Target: an ADP ribosyltransferase domain-containing protein from Gammaproteobacteria.

Target sequence: MSSSHIHYLLALCLTAIPVTSLAALKYNAQYYSPDSIEAALEDMSDPGFESNYGDFAKIRSQLYQQAGMQNQHLNSSEVDALERYQDDAYQPIRKGLAQGRMDSETETLINEIDSAFEHGIKYKGTVFRGESLLSVYGEAVKVGDIVSPNSYLSTSISKTLSYNFHNGQLSRFELTLGQHGMVIPTVRDDELEVLINRNSLFEVTAINTTPEGNQVIYREVSAEQVGKRPIKDLHSGENLTVTEACIY

Starting binder: MREALLRAFEDMEEAAVRAAREGKSFREARKEFRRIYRRHGLDSPEHFLRLLELLRARHGKRYGLFPPD

In silico complex, binder last:
Amino acid sequence: MSSSHIHYLLALCLTAIPVTSLAALKYNAQYYSPDSIEAALEDMSDPGFESNYGDFAKIRSQLYQQAGMQNQHLNSSEVDALERYQDDAYQPIRKGLAQGRMDSETETLINEIDSAFEHGIKYKGTVFRGESLLSVYGEAVKVGDIVSPNSYLSTSISKTLSYNFHNGQLSRFELTLGQHGMVIPTVRDDELEVLINRNSLFEVTAINTTPEGNQVIYREVSAEQVGKRPIKDLHSGENLTVTEACIY
Amino acid sequence: MREALLRAFEDMEEAAVRAAREGKSFREARKEFRRIYRRHGLDSPEHFLRLLELLRARHGKRYGLFPPD
């Protein structure tokens, strides 16, 4: 394990990468995984480890500031609903939205999360989601297609953090309109979350297959930018009705 | 620091096995890993994430808790 990584890392060093970028490459999960507790402990004893753990340290302070501002815009019911979503309510919410039926508790949580999106500070920028492979990409879903999630999507500004959740697909969302992404106000030090609103609209701008799986790039679009193109479910690739796709 | 990290990781490994047996979601399991980590007096999120990477590498496929690579 370590010897093959050493060869790979040395090849990258020959590209004249700055010292901090080199350390970031070393600790970036895309290029390196520990294979023993001893190796992990040795990495963590490096005084530069924390500051060079990919992009995470640089992004963390930005999100703390935005989460602090968010708490001034949301009431306690909205914050509680977001915390419950992060905990385990995402499961019944996803199921209920997919089925078009849910119990009153789940409906109340959805209403409070929707209310948070109305009142909260939105994020404009790039966010990442590590997730399971979506095999419909390159098949039912192609570059140029319009997709919409049928539930909220958990993402992170930190690409490095998103790899903690990666299982065959890295999704990159460019929130160019700043309308559908919201920084979660309850900061968990290891979860720098931006939540994407349900029924948001995205154009697929790239589908790249790599040895690690798919890398898919999405760009936030408005209903006007969609025009007459059909809207597909982001995960299943099935065509959606206008009502399902246009709920904002 | 080193000994606390080692003990925290050992406890996280035990928690991963329990979470898998109990059918807990990844997010539920991650909450318990964070609680264990903090209980050992640790607070670096970067160190925590590194331990999670190791936990996933050792146990992800075997226990079904973490998705396959």

All structures and binding outcomes below were predicted by computer, not measured.

## Mutant 1

Binder Glu53, in helix 3, was swapped to Pro; the glutamate had hydrogen-bonded to target Tyr53. The mutant scored far below the start, which remained the incumbent. No reliable placement emerged. Proline probably distorted the helix as well as removing the bond.

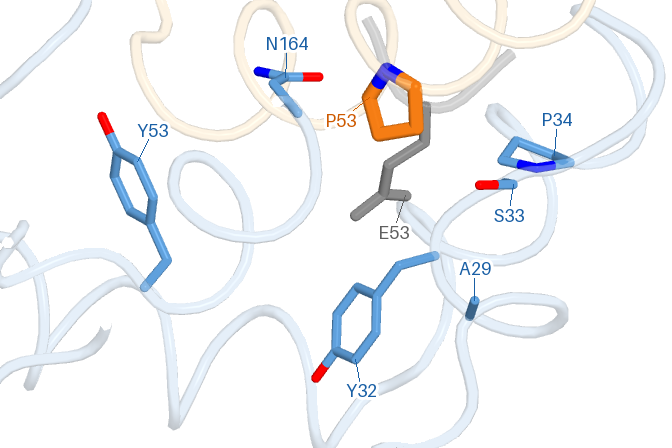
Binder Glu53 to Pro near target Pro34, Tyr53 and Asn164, with the old side chain gray, the new one orange and target residues blue. Dashes in these pictures mark polar contacts in a single prediction; the text counts only contacts that most of the models share.

## Mutant 2

The binder took three swaps: Ser25 to Met, Arg27 to Thr and Arg34 to Met. Loop residue Ser25 had grazed target Tyr90 and Gln91. In helix 2, Arg27 had contacted target Gln86, Tyr90, Ser154 and Glu193, and Arg34 had salt-bridged target Asp190 and Glu191. The calculation strongly disfavored the set. It gave no trustworthy complex, perhaps because two positive charges facing acidic residues were gone.

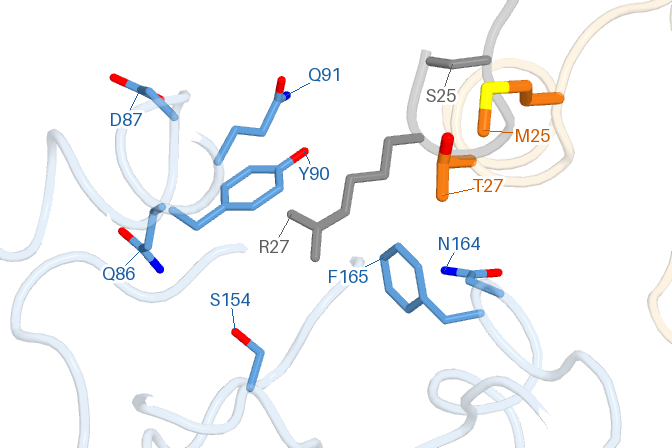
Binder Arg27 to Thr and Ser25 to Met, near target Gln86, Tyr90 and Gln91.

## Mutant 3

Binder Glu46 to Pro changed the first turn of helix 3. The glutamate had lain against target Phe49, Glu50, Tyr53 and Phe56 and salt-bridged target Arg60. This mutant scored above the incumbent and replaced it. Proline kept those neighbors except Arg60. It likely relieved repulsion from target Glu50 while suiting both the aromatic patch and the start of a helix.

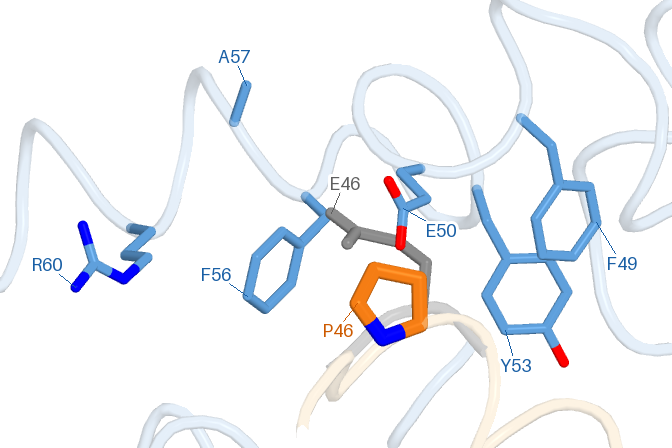
Binder Glu46 to Pro among target Phe49, Glu50, Tyr53 and Phe56.

## Mutant 4

Binder helix 3 received Leu54 to Val, Arg56 to Lys and Gly60 to His. Leu54 had touched target Asp35, Ser36 and Ile37, Arg56 had bonded to the backbone of target His166, and Gly60 had lacked a steady partner. The calculation favored the trio, which was carried forward. Lys56 hydrogen-bonded to the target backbone at Tyr163 and His166, His60 bonded to target Asn167, and Val54 stayed beside target Asp35 and Ser36. The added bonds may have helped, though no swap was tested alone.

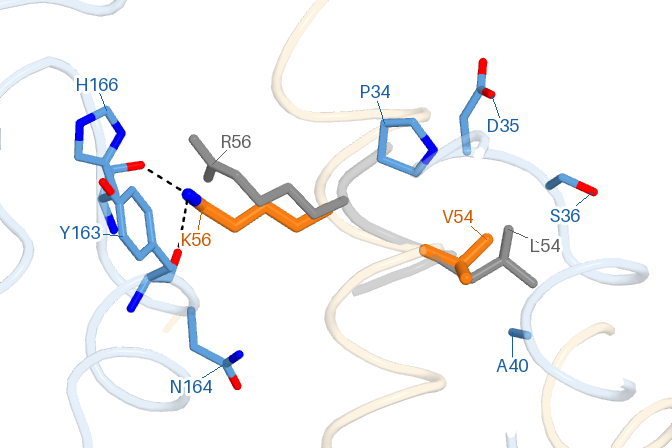
Binder Leu54 to Val and Arg56 to Lys, near target Asp35, Tyr163 and His166.

## Mutant 5

Binder Leu6 to Arg, in helix 1, was paired with Arg27 to Ser. In the incumbent, Leu6 had touched target Ile37, and Arg27 had met target Tyr90 and Glu191. Scoring above that design, this mutant became the incumbent. Arg6 salt-bridged target Glu38 and rested on Leu41, binder Arg2 gained a bridge to target Glu42, and Ser27 held no lasting contact. Charge pairing with this acidic target helix plausibly outweighed the lost contacts.

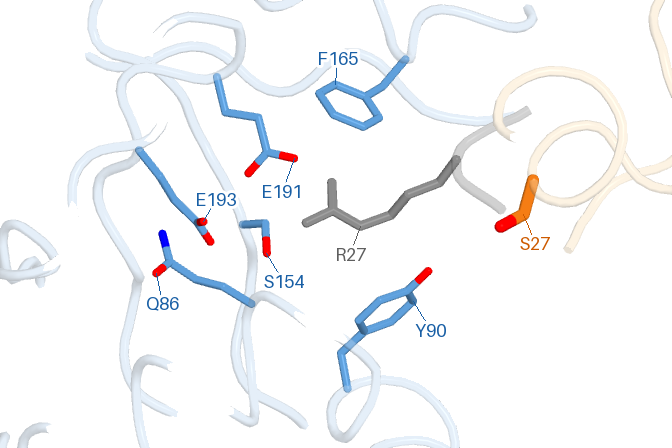
Binder Arg27 to Ser near target Tyr90, Glu191 and Glu193.

## Mutant 6

Binder Pro46, nestled against target Phe49, Glu50, Tyr53 and Phe56, was swapped to Ile. The result fell below the incumbent. Isoleucine touched the same residues, so proline's advantage may have lain in shaping the helix start.

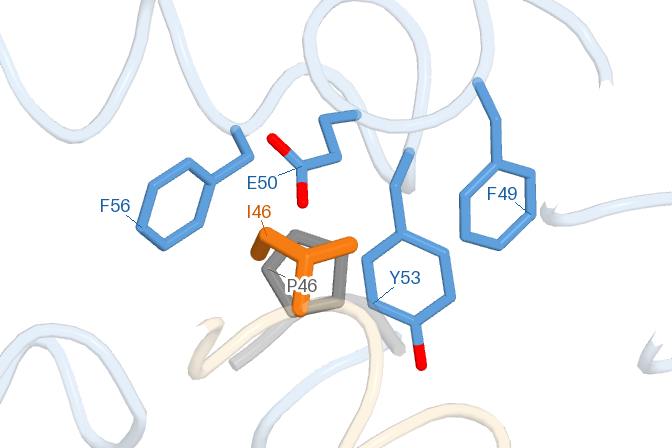
Binder Pro46 to Ile among target Phe49, Glu50, Tyr53 and Phe56.

## Mutant 7

In binder helix 2, Phe26 to Gln accompanied Arg34 to Lys. Phe26 had leaned on target Phe165 and Asn167, and Arg34 had paired with target Asp190. The mutant was heavily disfavored by the calculation and could not be placed with confidence. Lost aromatic packing or lysine's shorter reach could have been responsible.

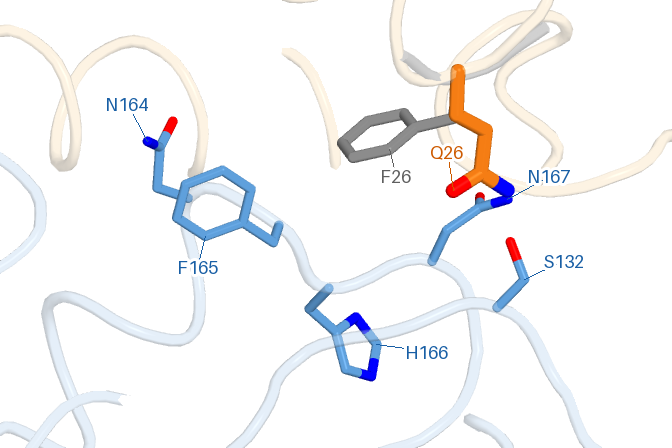
Binder Phe26 to Gln, overlaid on the earlier pose near target Phe165 and Asn167.

## Mutant 8

Binder Leu49 to Ile and Leu51 to Tyr altered helix 3. Leu49 had contacted target Tyr53, Leu161 and Asn164, and Leu51 target Met44. The pair scored far below the incumbent, with no dependable binding geometry. Isoleucine's branching or tyrosine's bulk may have spoiled the fit.

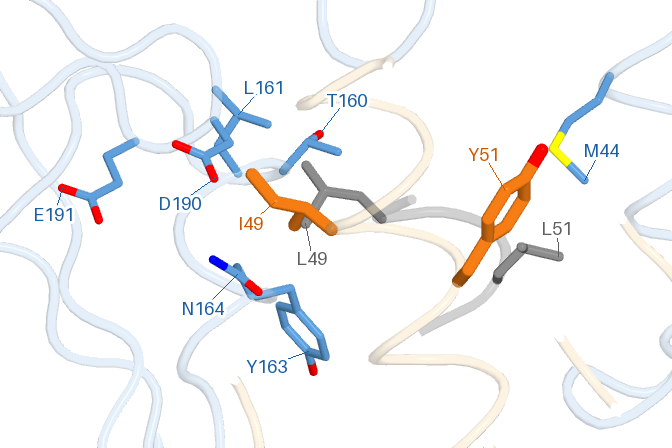
Binder Leu49 to Ile and Leu51 to Tyr, overlaid on the earlier pose near target Met44 and Leu161.

## Mutant 9

The binder swaps were Phe26 to Asp and Leu52 to Pro. Phe26 had covered target Phe165 and Asn167, and Leu52 had touched target Asn164. The calculation disfavored them sharply and left the placement uncertain. A lost ring and a proline inside helix 3 were both plausible causes.

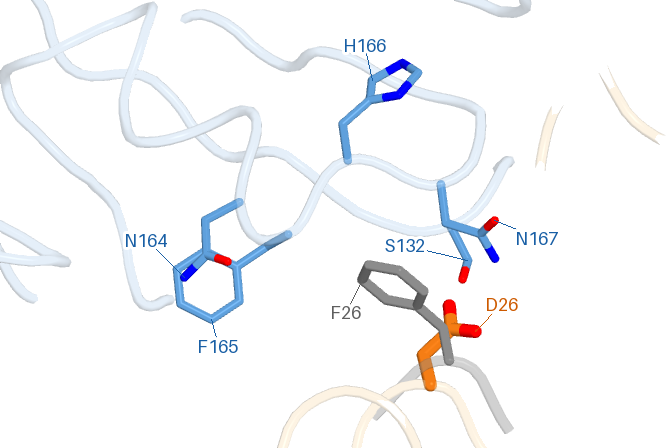
Binder Phe26 to Asp, overlaid on the earlier pose near target Phe165 and Asn167.

## Mutant 10

Binder Pro46 to Tyr, Leu49 to Tyr and Leu65 to Asn came together. Pro46 had occupied the aromatic patch, Leu49 had met target Tyr53, Leu161 and Asn164, and Leu65, in the tail loop, had touched target Leu133, Asn167 and Gly168. This mutant landed far below the incumbent. Tyr46 kept proline's partners, Tyr49 traded target Tyr53 for Asp190, and Asn65 disengaged, as did binder Phe26. Crowding or a loosened tail might explain the drop.

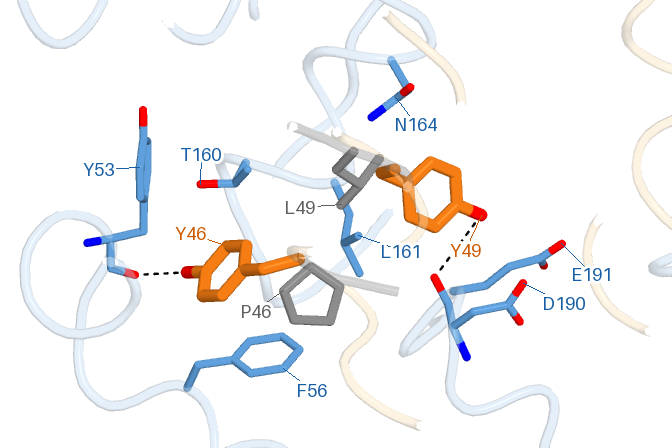
Binder Pro46 to Tyr and Leu49 to Tyr, near target Tyr53, Leu161 and Asp190.

## Mutant 11

Binder Arg50, in helix 3, was swapped to Leu. It had stretched across target Ala40, Met44, Phe49 and Tyr53 and salt-bridged Asp43. The calculation strongly disfavored the change. Leucine kept that packing and added target Tyr32, but the bridge vanished and the binder shifted, suggesting that the charge had helped position it.

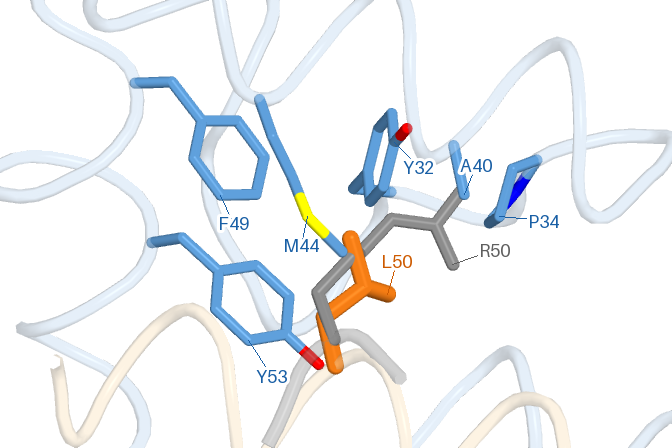
Binder Arg50 to Leu near target Tyr32, Met44 and Phe49, with the old binder overlaid on the new pose.

## Mutant 12

Binder Arg58 to His replaced a late helix 3 residue that had lain along target Asp35 and bonded to its backbone. It scored below the incumbent. Histidine kept the bond but lost the packing; a long, positive side chain probably suited this acidic loop better.

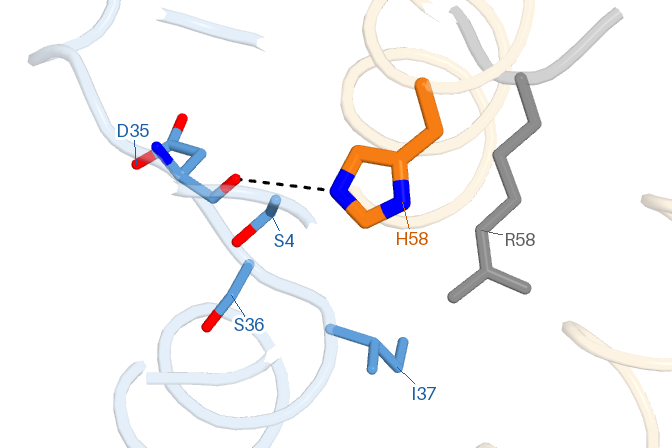
Binder Arg58 to His beside target Asp35, Ser36 and Ile37.

## Mutant 13

Binder Glu53, the hydrogen-bond partner of target Tyr53, was swapped to Val. The mutant scored far below the incumbent and found no convincing position. Like proline, valine lacked a polar side chain and was ill-suited to mid-helix, so either effect could have mattered.

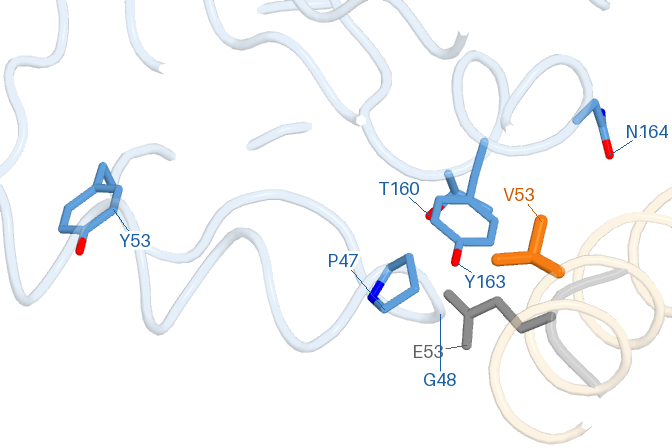
Binder Glu53 to Val with target Tyr53, Tyr163 and Asn164.

## Mutant 14

The binder received Pro46 to Ala, His47 to Tyr and Leu49 to Ser. Pro46 and Leu49 had both touched target Tyr53, while His47 had met target Met44, Phe49 and Glu50. The calculation disfavored the set by a wide margin. No credible complex formed, possibly because packing at the start of helix 3 was disrupted.

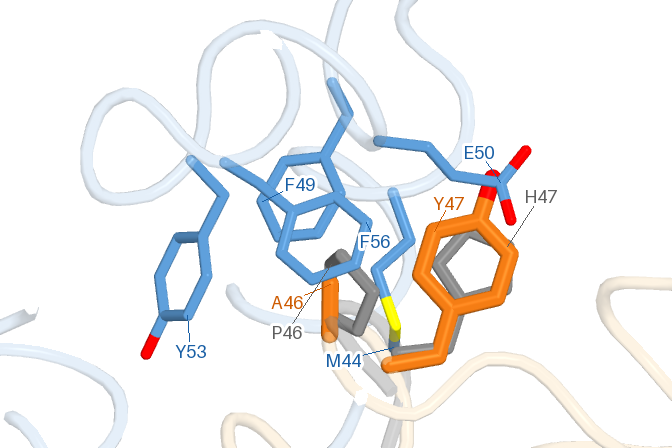
Binder Pro46 to Ala and His47 to Tyr, overlaid on the earlier pose near target Met44, Phe49 and Tyr53.

## Mutant 15

Binder Leu5 to Glu, Phe26 to His and Ser44 to Gln were combined. Leu5 had touched target Leu41 and Met44, Phe26 target Phe165 and Asn167, and Ser44 had hydrogen-bonded to target Glu50. The result scored far below the incumbent, its placement unresolved. A charge facing nonpolar residues was one possible cause.

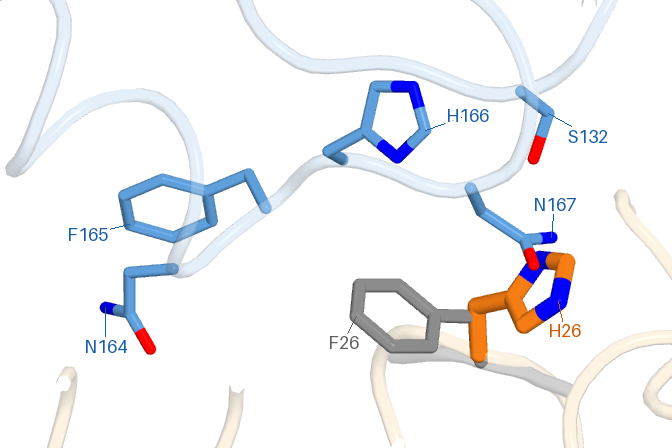
Binder Phe26 to His, overlaid on the earlier pose near target Phe165 and Asn167.

## Mutant 16

Binder Leu52 to Tyr joined Leu65 to Thr and Phe66 to His. Leu52 had touched target Asn164, Leu65 target Leu133, Asn167 and Gly168, and Phe66 had held target Asn167 through packing and a backbone bond. The mutant was strongly disfavored by the calculation. Tyr52 kept its partner, but Thr65 let go, His66 only brushed target Asn167, and binder Phe26 lost its contacts. The tail likely needed its hydrophobic side chains.

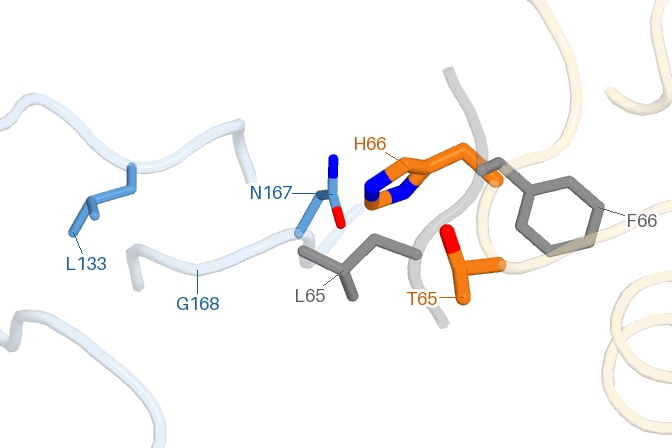
Binder Leu65 to Thr and Phe66 to His, near target Leu133, Asn167 and Gly168.

## Final design

Mutant 5 was the best overall and scored far above the start. It carried Leu6 to Arg, Arg27 to Ser, Glu46 to Pro, Leu54 to Val, Arg56 to Lys and Gly60 to His.

Final binder: MREALRRAFEDMEEAAVRAAREGKSFSEARKEFRRIYRRHGLDSPPHFLRLLEVLKARHHKRYGLFPPD

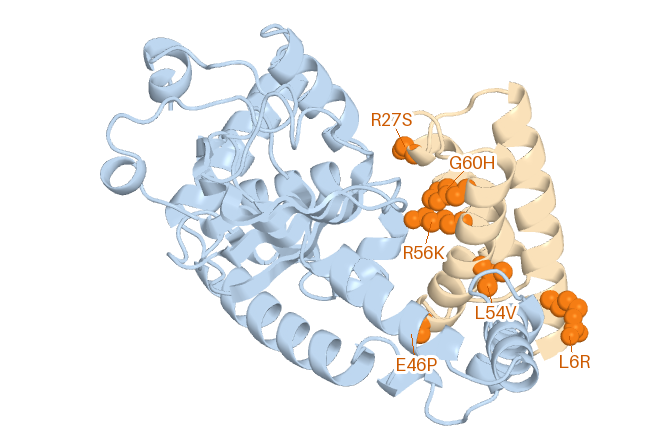
The final complex, with the target pale blue, the binder pale orange and side chains that differ from the start as orange spheres.

The predictions favored an interface built around binder helix 3. Single swaps gave the clearest evidence: Pro46 against the target's aromatic patch, Arg50 pairing with target Asp43, Glu53 bonding to target Tyr53, and Arg58 along target Asp35.

Combined swaps suggested, less firmly, hydrophobic residues at binder positions 5, 26, 49, 51, 65 and 66, arginines at 6 and 34 facing target Glu38 and Asp190, and Lys56 reaching the target backbone. The calculation disfavored designs with proline in mid-helix, with polar replacements at those hydrophobic positions, or with packing alone in place of the salt bridge to target Asp43.